# Mutating a nanobody against a Bacteroidota carrier domain-containing protein

Target, a carrier domain-containing protein from Bacteroidota: MCEKIILQRISDLSDTIVSDIKIDYSFEDDLKFDNLDLAELFMDLEAKLKITMDYNMLYEIKTVGDLILYIKKIN

Starting nanobody, numbered sequentially along the chain: EVQLVESGGGLVQPGGSLRLSCTASGMEFDKSLVGWYRQAPGNQRELAATIKGDSTPMYADSVKGRFTISRDKNTVYLQMNSLKPEDTAVYYCHLFTFTYDQELNLYWGQGTQVTVSS

Backbone model:
């Protein structure tokens, strides 16, 4: 299931363990990601899931749930 | 405009080492995200390693323990040890930056060939 992979990669790039990550968590406010942190997550997810992501989505994706829905749409 | 120049590729025997360099003109790497990607013939381009500022680097599982990414002001390096035939690919430096007005800019180098063959 891609959700588990996504949450694990977020945990690996943050100070937050996977069990504490909620789908309504904000990348900026809850996870403390800046734009480059989110871009790094995109790079990692492309590699792990073998998908191509649209980096313009960095402007649109605000929460963990936003990212999961986006990846489900393109996967 | 930022330009990326890669170097250091070549032909090497299995078990050998190579060091790739990616030099950026027009900026310093300490506030940017740089990845080394690779693409073997017939395969998708894959990420090998990333470095962002002073953060701990990330590595693909296939290269962890054998490759080391590092940087100085203007150059990002990929030290590749214990090379295997499976590491044969064109290696690309990829740079992510944001402008003052938060516009994303992506830059790719031209690629450098690494061939691991006995």
């Amino acid at each position: 299931m891609c959700e588990k992979i996504i949450l694990q990669r977020i945990s690996d790039l943050s100070d937050t363990i996977v069990s504490d990550i909620k789908i309504d968590y904000s990348f900026e406010d809850d996870l403390k990601f800046d734009n480059l942190d989110l871009a790094e997550l995109f790079m990692d997810l492309e590699a792990k899931l073998k998908i191509t992501m649209d980096y313009n989505m960095l402007y649109e994706i605000k929460t963990v749930g936003d990212l999961i829905l986006y990846i489900k749409k393109i996967n | 405009e930022v330009q990326l120049v890669e170097s250091g590729g070549g032909l090497v025997q299995p078990g050998g080492s190579l060091r790739l360099s990616c030099t950026a003109s027009g900026m310093e790497f300490d506030k940017s995200l740089v990845g080394w990607y690779r693409q073997a013939p017939g395969n998708q381009r894959e990420l090998a390693a990333t470095i962002k500022g002073d953060s701990t680097p990330m590595y693909a599982d296939s290269v962890k323990g054998r490759f080391t990414i590092s940087r100085d002001k203007n150059t990002v390096y990929l030290q590749m040890n214990s090379l295997k035939p499976e590491d044969t690919a064109v290696y690309y430096c990829h740079l992510f930056t944001f402008t003052y007005d938060q516009e994303l800019n992506l830059y790719w180098g031209q690629g450098t060939q690494v061939t691991v063959s006995s």

All structures and binding effects here are model predictions, and experiments might show otherwise.

## Around CDR1

Judge the G35N, E103D variant: does binding drop?

Prediction: Yes, sharply. The binder's Gly35 (CDR1) and Glu103 (CDR3) only graze the target's Met43 and Tyr59, respectively, yet the variant has no reliable pose. Either mutation could be responsible, and the starting design remains the baseline.

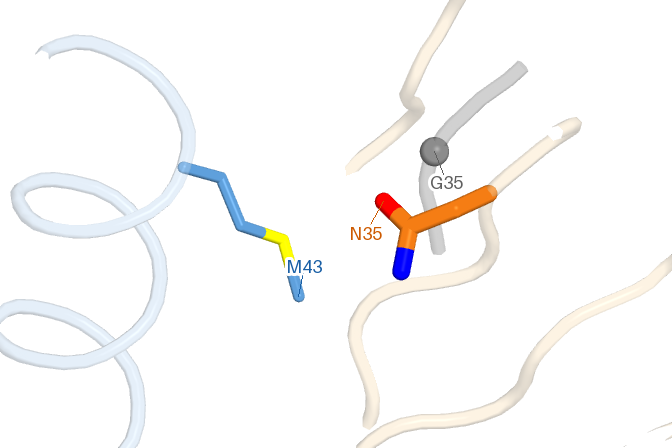
G35N beside the target's Met43, with old side chains gray, new ones orange and target residues blue. These views use one predicted model apiece and draw its polar contacts as dashes; the discussion ignores those that don't recur across predictions.

Where does the S32F, L33S variant land relative to the baseline?

Prediction: Far below it. The binder's Ser32 merely brushes the target's Leu36, while its Leu33 rests on the target's Ala39, Glu40 and Met43. No dependable pose emerges. Losing leucine's hydrophobic bulk may matter, but so may adding the ring next door.

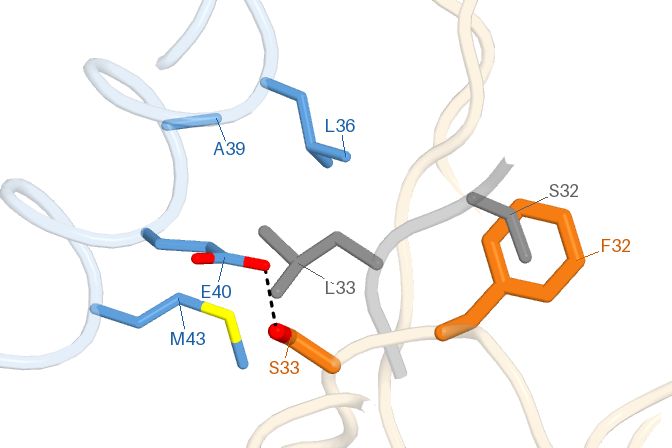
S32F and L33S near the target's Leu36, Ala39, Glu40 and Met43.

## The loops and the target's helices

Is L104T neutral for binding?

Prediction: No, it is detrimental. In CDR3, Leu104 lies against the target's Tyr55 and Leu58 and makes a backbone hydrogen bond to Tyr59. Threonine leaves the pose uncertain, probably because it is too short and polar for this hydrophobic patch.

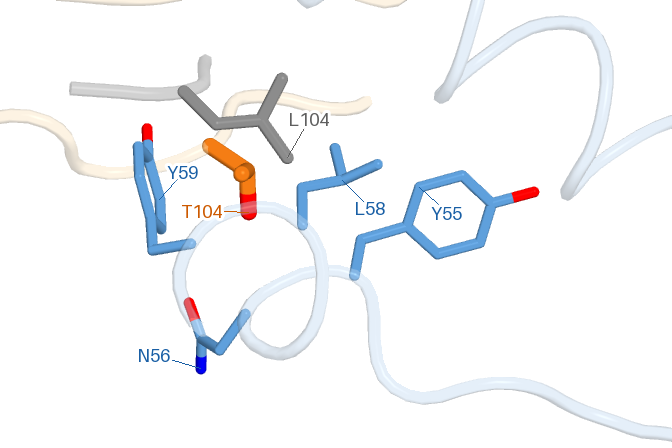
L104T near the target's Tyr55, Asn56, Leu58 and Tyr59.

With K52L, does the binder become less sticky?

Prediction: Yes, less sticky. Lys52 in CDR2 touches the target's Leu36 and forms a salt bridge with Asp37. Leucine cannot pair with an acid, which may explain why no convincing pose appears.

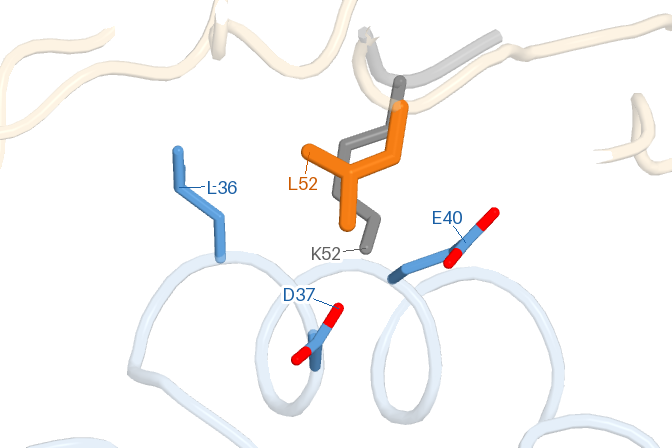
K52L near the target's Leu36, Asp37 and Glu40.

Does binding drop with K52R?

Prediction: Yes, it drops. Arginine keeps the charge that pairs the binder's Lys52 with the target's Asp37, yet gives no trustworthy pose. Charge alone appears insufficient.

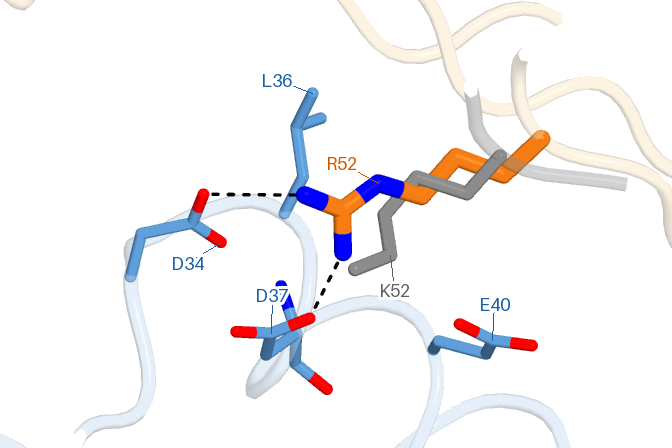
K52R near the target's Asp34, Leu36, Asp37 and Glu40.

Where does G35M land against the baseline?

Prediction: Far below it. Methionine replaces the binder glycine that skims the target's Met43, and the pose becomes unreliable. As with the asparagine variant, there may be no room for a side chain here.

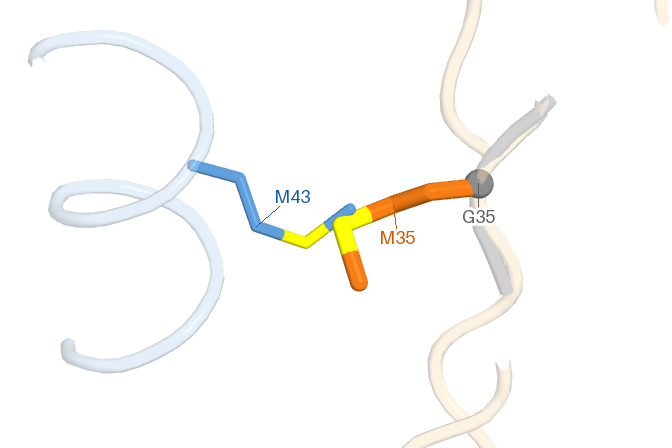
G35M laid onto the baseline's pose, beside the target's Met43.

Is M58I a neutral mutation?

Prediction: No, it is beneficial. The binder's Met58 (CDR2) touches the target's Leu13, Glu40 and Asp44, and isoleucine keeps only the last two. Elsewhere, the binder's Leu33 gains the target's Leu36, its His94 reaches Met43, and its Tyr37 hydrogen-bonds to Glu46. A compact, branched side chain may seat the whole face better. This variant becomes the baseline.

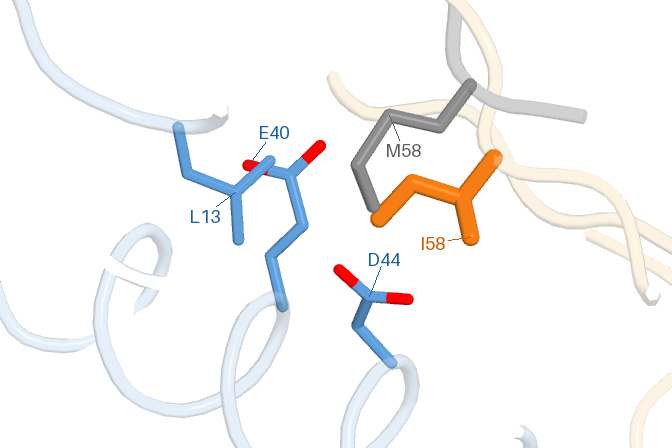
M58I near the target's Leu13, Glu40 and Asp44.

Do K52N and T56K together make the binder less sticky?

Prediction: Yes, they weaken binding. The binder's Lys52 now forms salt bridges with the target's Asp37 and Glu40 and leans on Leu36. Asparagine touches and hydrogen-bonds to Glu40 alone. Nearby in CDR2, Thr56 only skims Glu40, whereas the new lysine hydrogen-bonds to the target's Asp12 backbone. The lost salt bridges are a plausible cause, though neither mutation is tested alone.

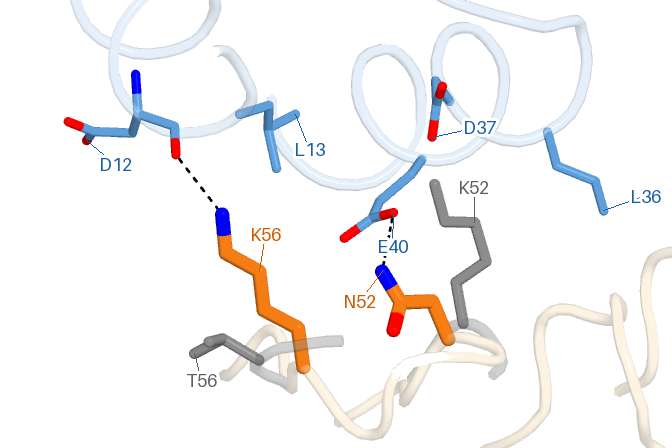
K52N and T56K near the target's Asp12, Leu13, Leu36, Asp37 and Glu40.

Judge K31N: does binding fall?

Prediction: No, it holds about steady. Lysine and asparagine at this CDR1 position both just graze the target's Leu36, so little seems to be at stake. The baseline keeps lysine.

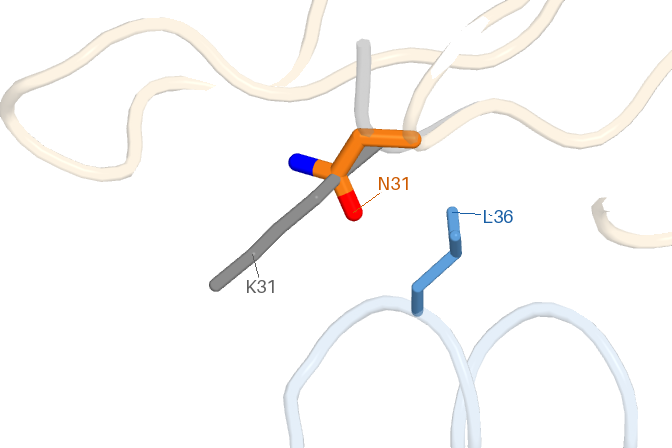
K31N beside the target's Leu36.

Where does L106K stand relative to the baseline?

Prediction: Above it. Leu106 in CDR3 has no lasting target contact, but lysine lies against the target's Tyr55. Its long chain suits an aromatic ring, and its charge may suit this acidic target. The binder's Phe98 also gains the target's Ala39 and Leu58, although its Phe96 leaves Tyr55 and its Tyr37 loses the bond to Glu46. L106K joins M58I in the baseline.

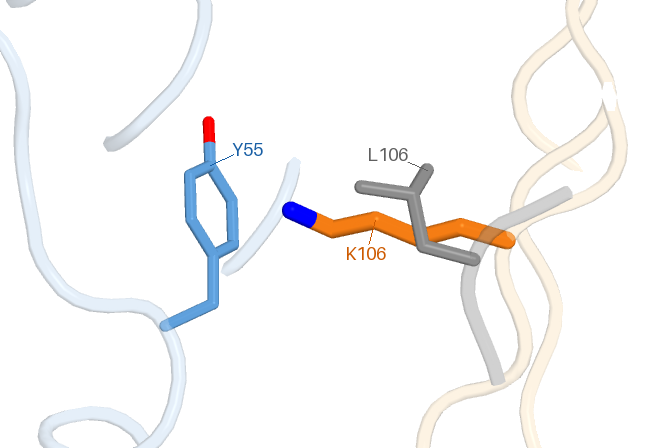
L106K beside the target's Tyr55.

## CDR2 and the acidic patch

On this baseline, is K52R neutral?

Prediction: No, it is detrimental. Arginine retains the salt bridges to the target's Asp37 and Glu40 and adds one to Asp34. It still touches Leu36 but no longer nestles against Glu40, while the binder's Asp61 gains packing against the target's Lys48. These contacts do not readily explain the decline.

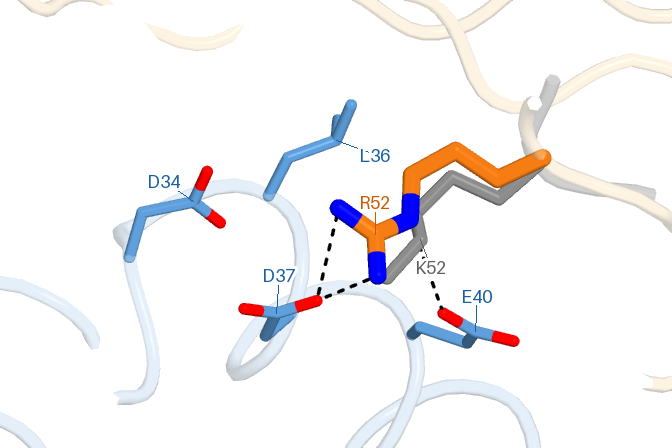
K52R among the target's Asp34, Leu36, Asp37 and Glu40.

Does I58Q leave the binder less sticky?

Prediction: Yes, less sticky. Glutamine exchanges isoleucine's contacts with the target's Glu40 and Asp44 for Leu13. The binder's Phe96 regains the target's Tyr55, but its Thr50 and His94 lose Met43, and its Phe98 loses Ala39. The flexible, polar side chain seems to loosen the central packing.

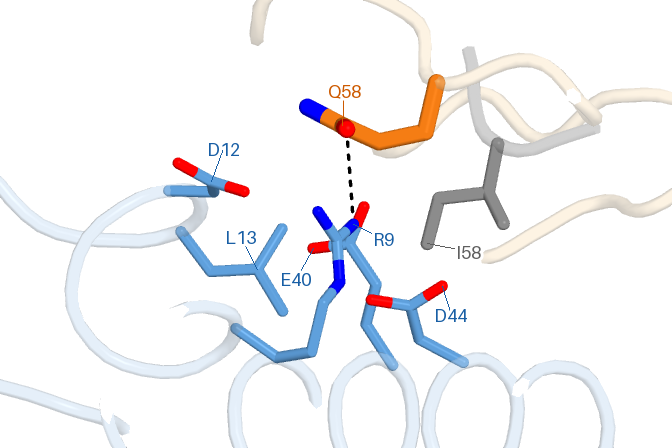
I58Q near the target's Arg9, Asp12, Leu13, Glu40 and Asp44.

## CDR3 and its target surface

Judge the Q102Y variant: does binding drop?

Prediction: Yes, steeply. The binder's Gln102 hydrogen-bonds to the target's Asn35 and makes a backbone bond to Tyr59. Tyrosine preserves only the backbone bond, and the binder's Phe98 loses the target's Ala39 and Leu58. The slim amide probably both pairs with Asn35 and helps position the loop.

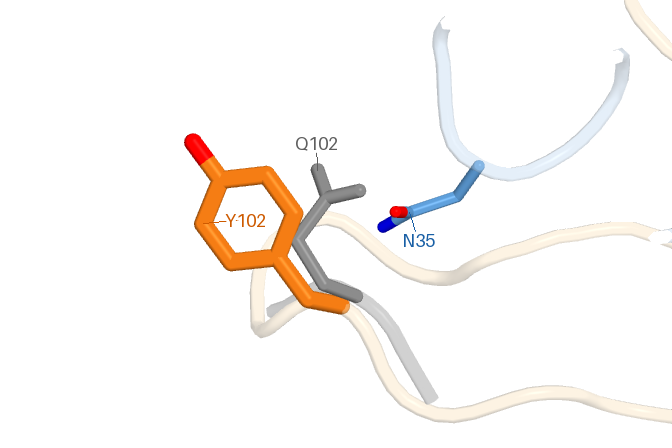
Q102Y beside the target's Asn35.

Where does the K31N, F96L variant land?

Prediction: Above the baseline. The binder's Asn31, like lysine, only brushes the target's Leu36. In CDR3, replacing Phe96 with leucine trades the target's Met43 for Ala39 and Tyr55, and the binder's His94 also leaves Met43. Since K31N alone changes little on an earlier baseline, the smaller hydrophobic side chain at 96 is the likelier cause. Both mutations enter the baseline.

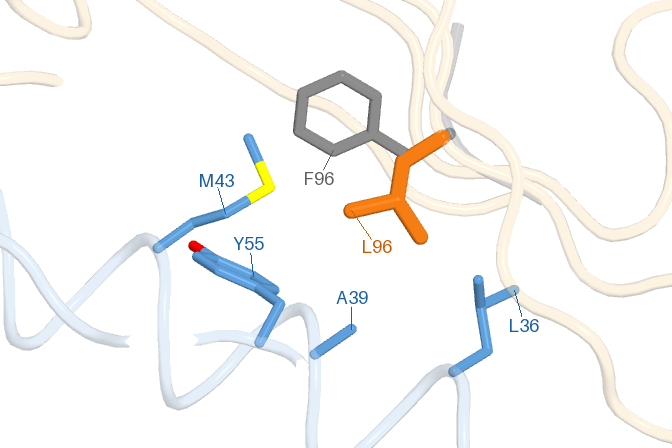
F96L near the target's Leu36, Ala39, Met43 and Tyr55.

## Along the target's Glu40 helix

Is L33I neutral for binding?

Prediction: Yes, roughly neutral. At this CDR1 position, both residues contact the target's Leu36, Ala39, Glu40 and Met43. Matching size and hydrophobicity apparently matter more than branching. The baseline retains leucine.

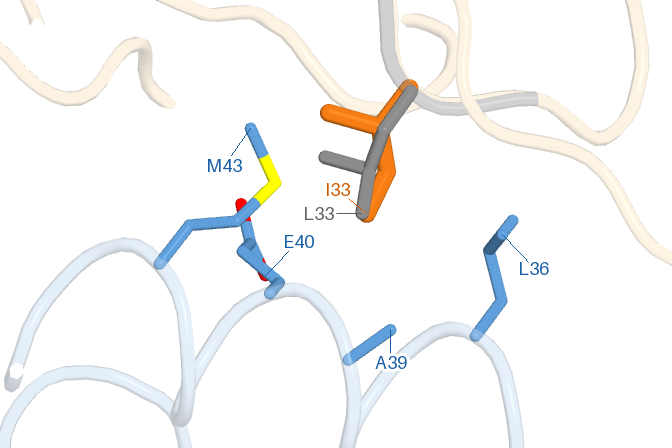
L33I against the target's Leu36, Ala39, Glu40 and Met43.

With I58Y, does the binder lose stickiness?

Prediction: Yes, a great deal. Tyrosine meets the target's Arg9 in place of isoleucine's partners, Glu40 and Asp44. The binder's Thr50 loses the target's Met43, and its Leu96 shifts from Ala39 to Met43. The ring is probably too large for isoleucine's niche.

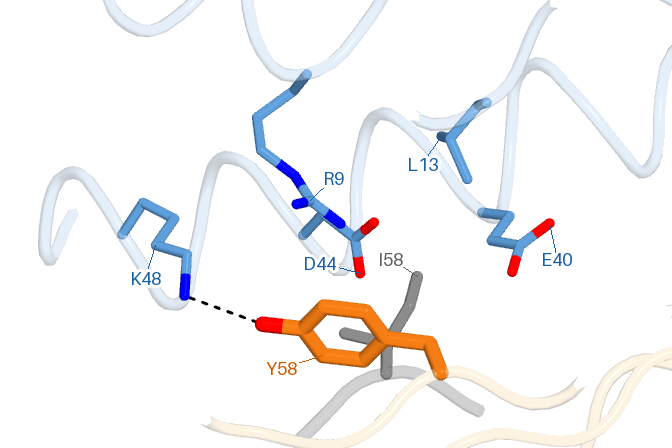
I58Y near the target's Arg9, Leu13, Glu40, Asp44 and Lys48.

Judge L33F: does binding drop?

Prediction: Yes, sharply. Phenylalanine keeps three of leucine's target partners but loses Ala39. The binder's Lys52 loses its salt bridge to the target's Asp37 and its packing on Glu40. In the framework, Tyr37 moves from the target's Met43 to touch and hydrogen-bond with Glu46, and Arg45 makes a backbone bond to the target's Thr52. The extra bulk appears to push the binder out of register.

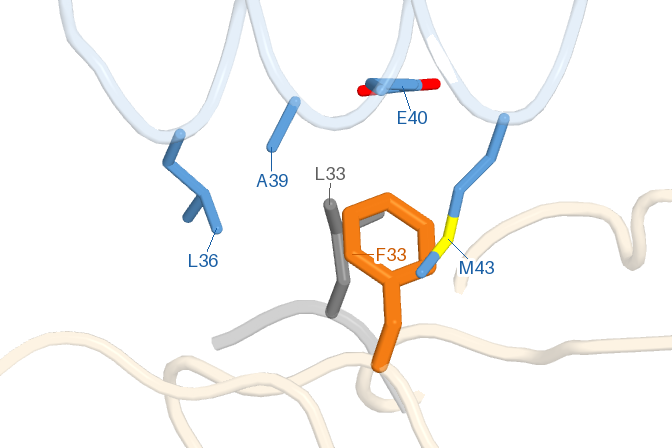
L33F against the target's Leu36, Ala39, Glu40 and Met43.

## What the target favors

The best design carries K31N, M58I, F96L and L106K, and is predicted to bind far better than the start, with a confidently modelled interface.

Its sequence: EVQLVESGGGLVQPGGSLRLSCTASGMEFDNSLVGWYRQAPGNQRELAATIKGDSTPIYADSVKGRFTISRDKNTVYLQMNSLKPEDTAVYYCHLLTFTYDQELNKYWGQGTQVTVSS

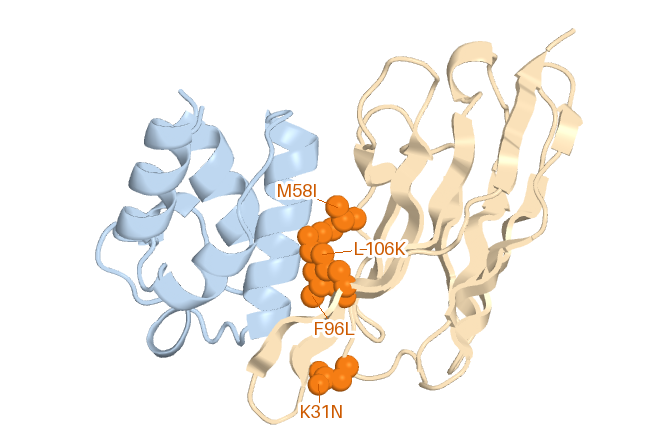
The final complex, with the target pale blue, the binder pale orange and side chains that differ from the start as orange spheres.

The predictions favor medium-sized aliphatic side chains along the target helix running from Leu36 to Asp44: leucine or isoleucine at binder position 33, isoleucine at 58 and probably leucine at 96. The binder's Tyr37, Leu47 and Thr50 help cover the target's Met43, with Gly35 best left alone.

For the target's Asp37 and Glu40, the models prefer lysine at binder position 52, even over arginine. The binder's Asp61 pairs with the target's Lys48, though it is never varied. In CDR3, they favor Gln102 for the target's Asn35, Leu104 for Tyr55 and Leu58, and Lys106 for Tyr55, with the unmutated Phe98 spanning the target's Leu36, Ala39 and Leu58.

In the binder, the predictions argue against aromatic rings at 33, 58 and 102, polar replacements at 58 and 104, added bulk at 35 and any tested substitute for Lys52.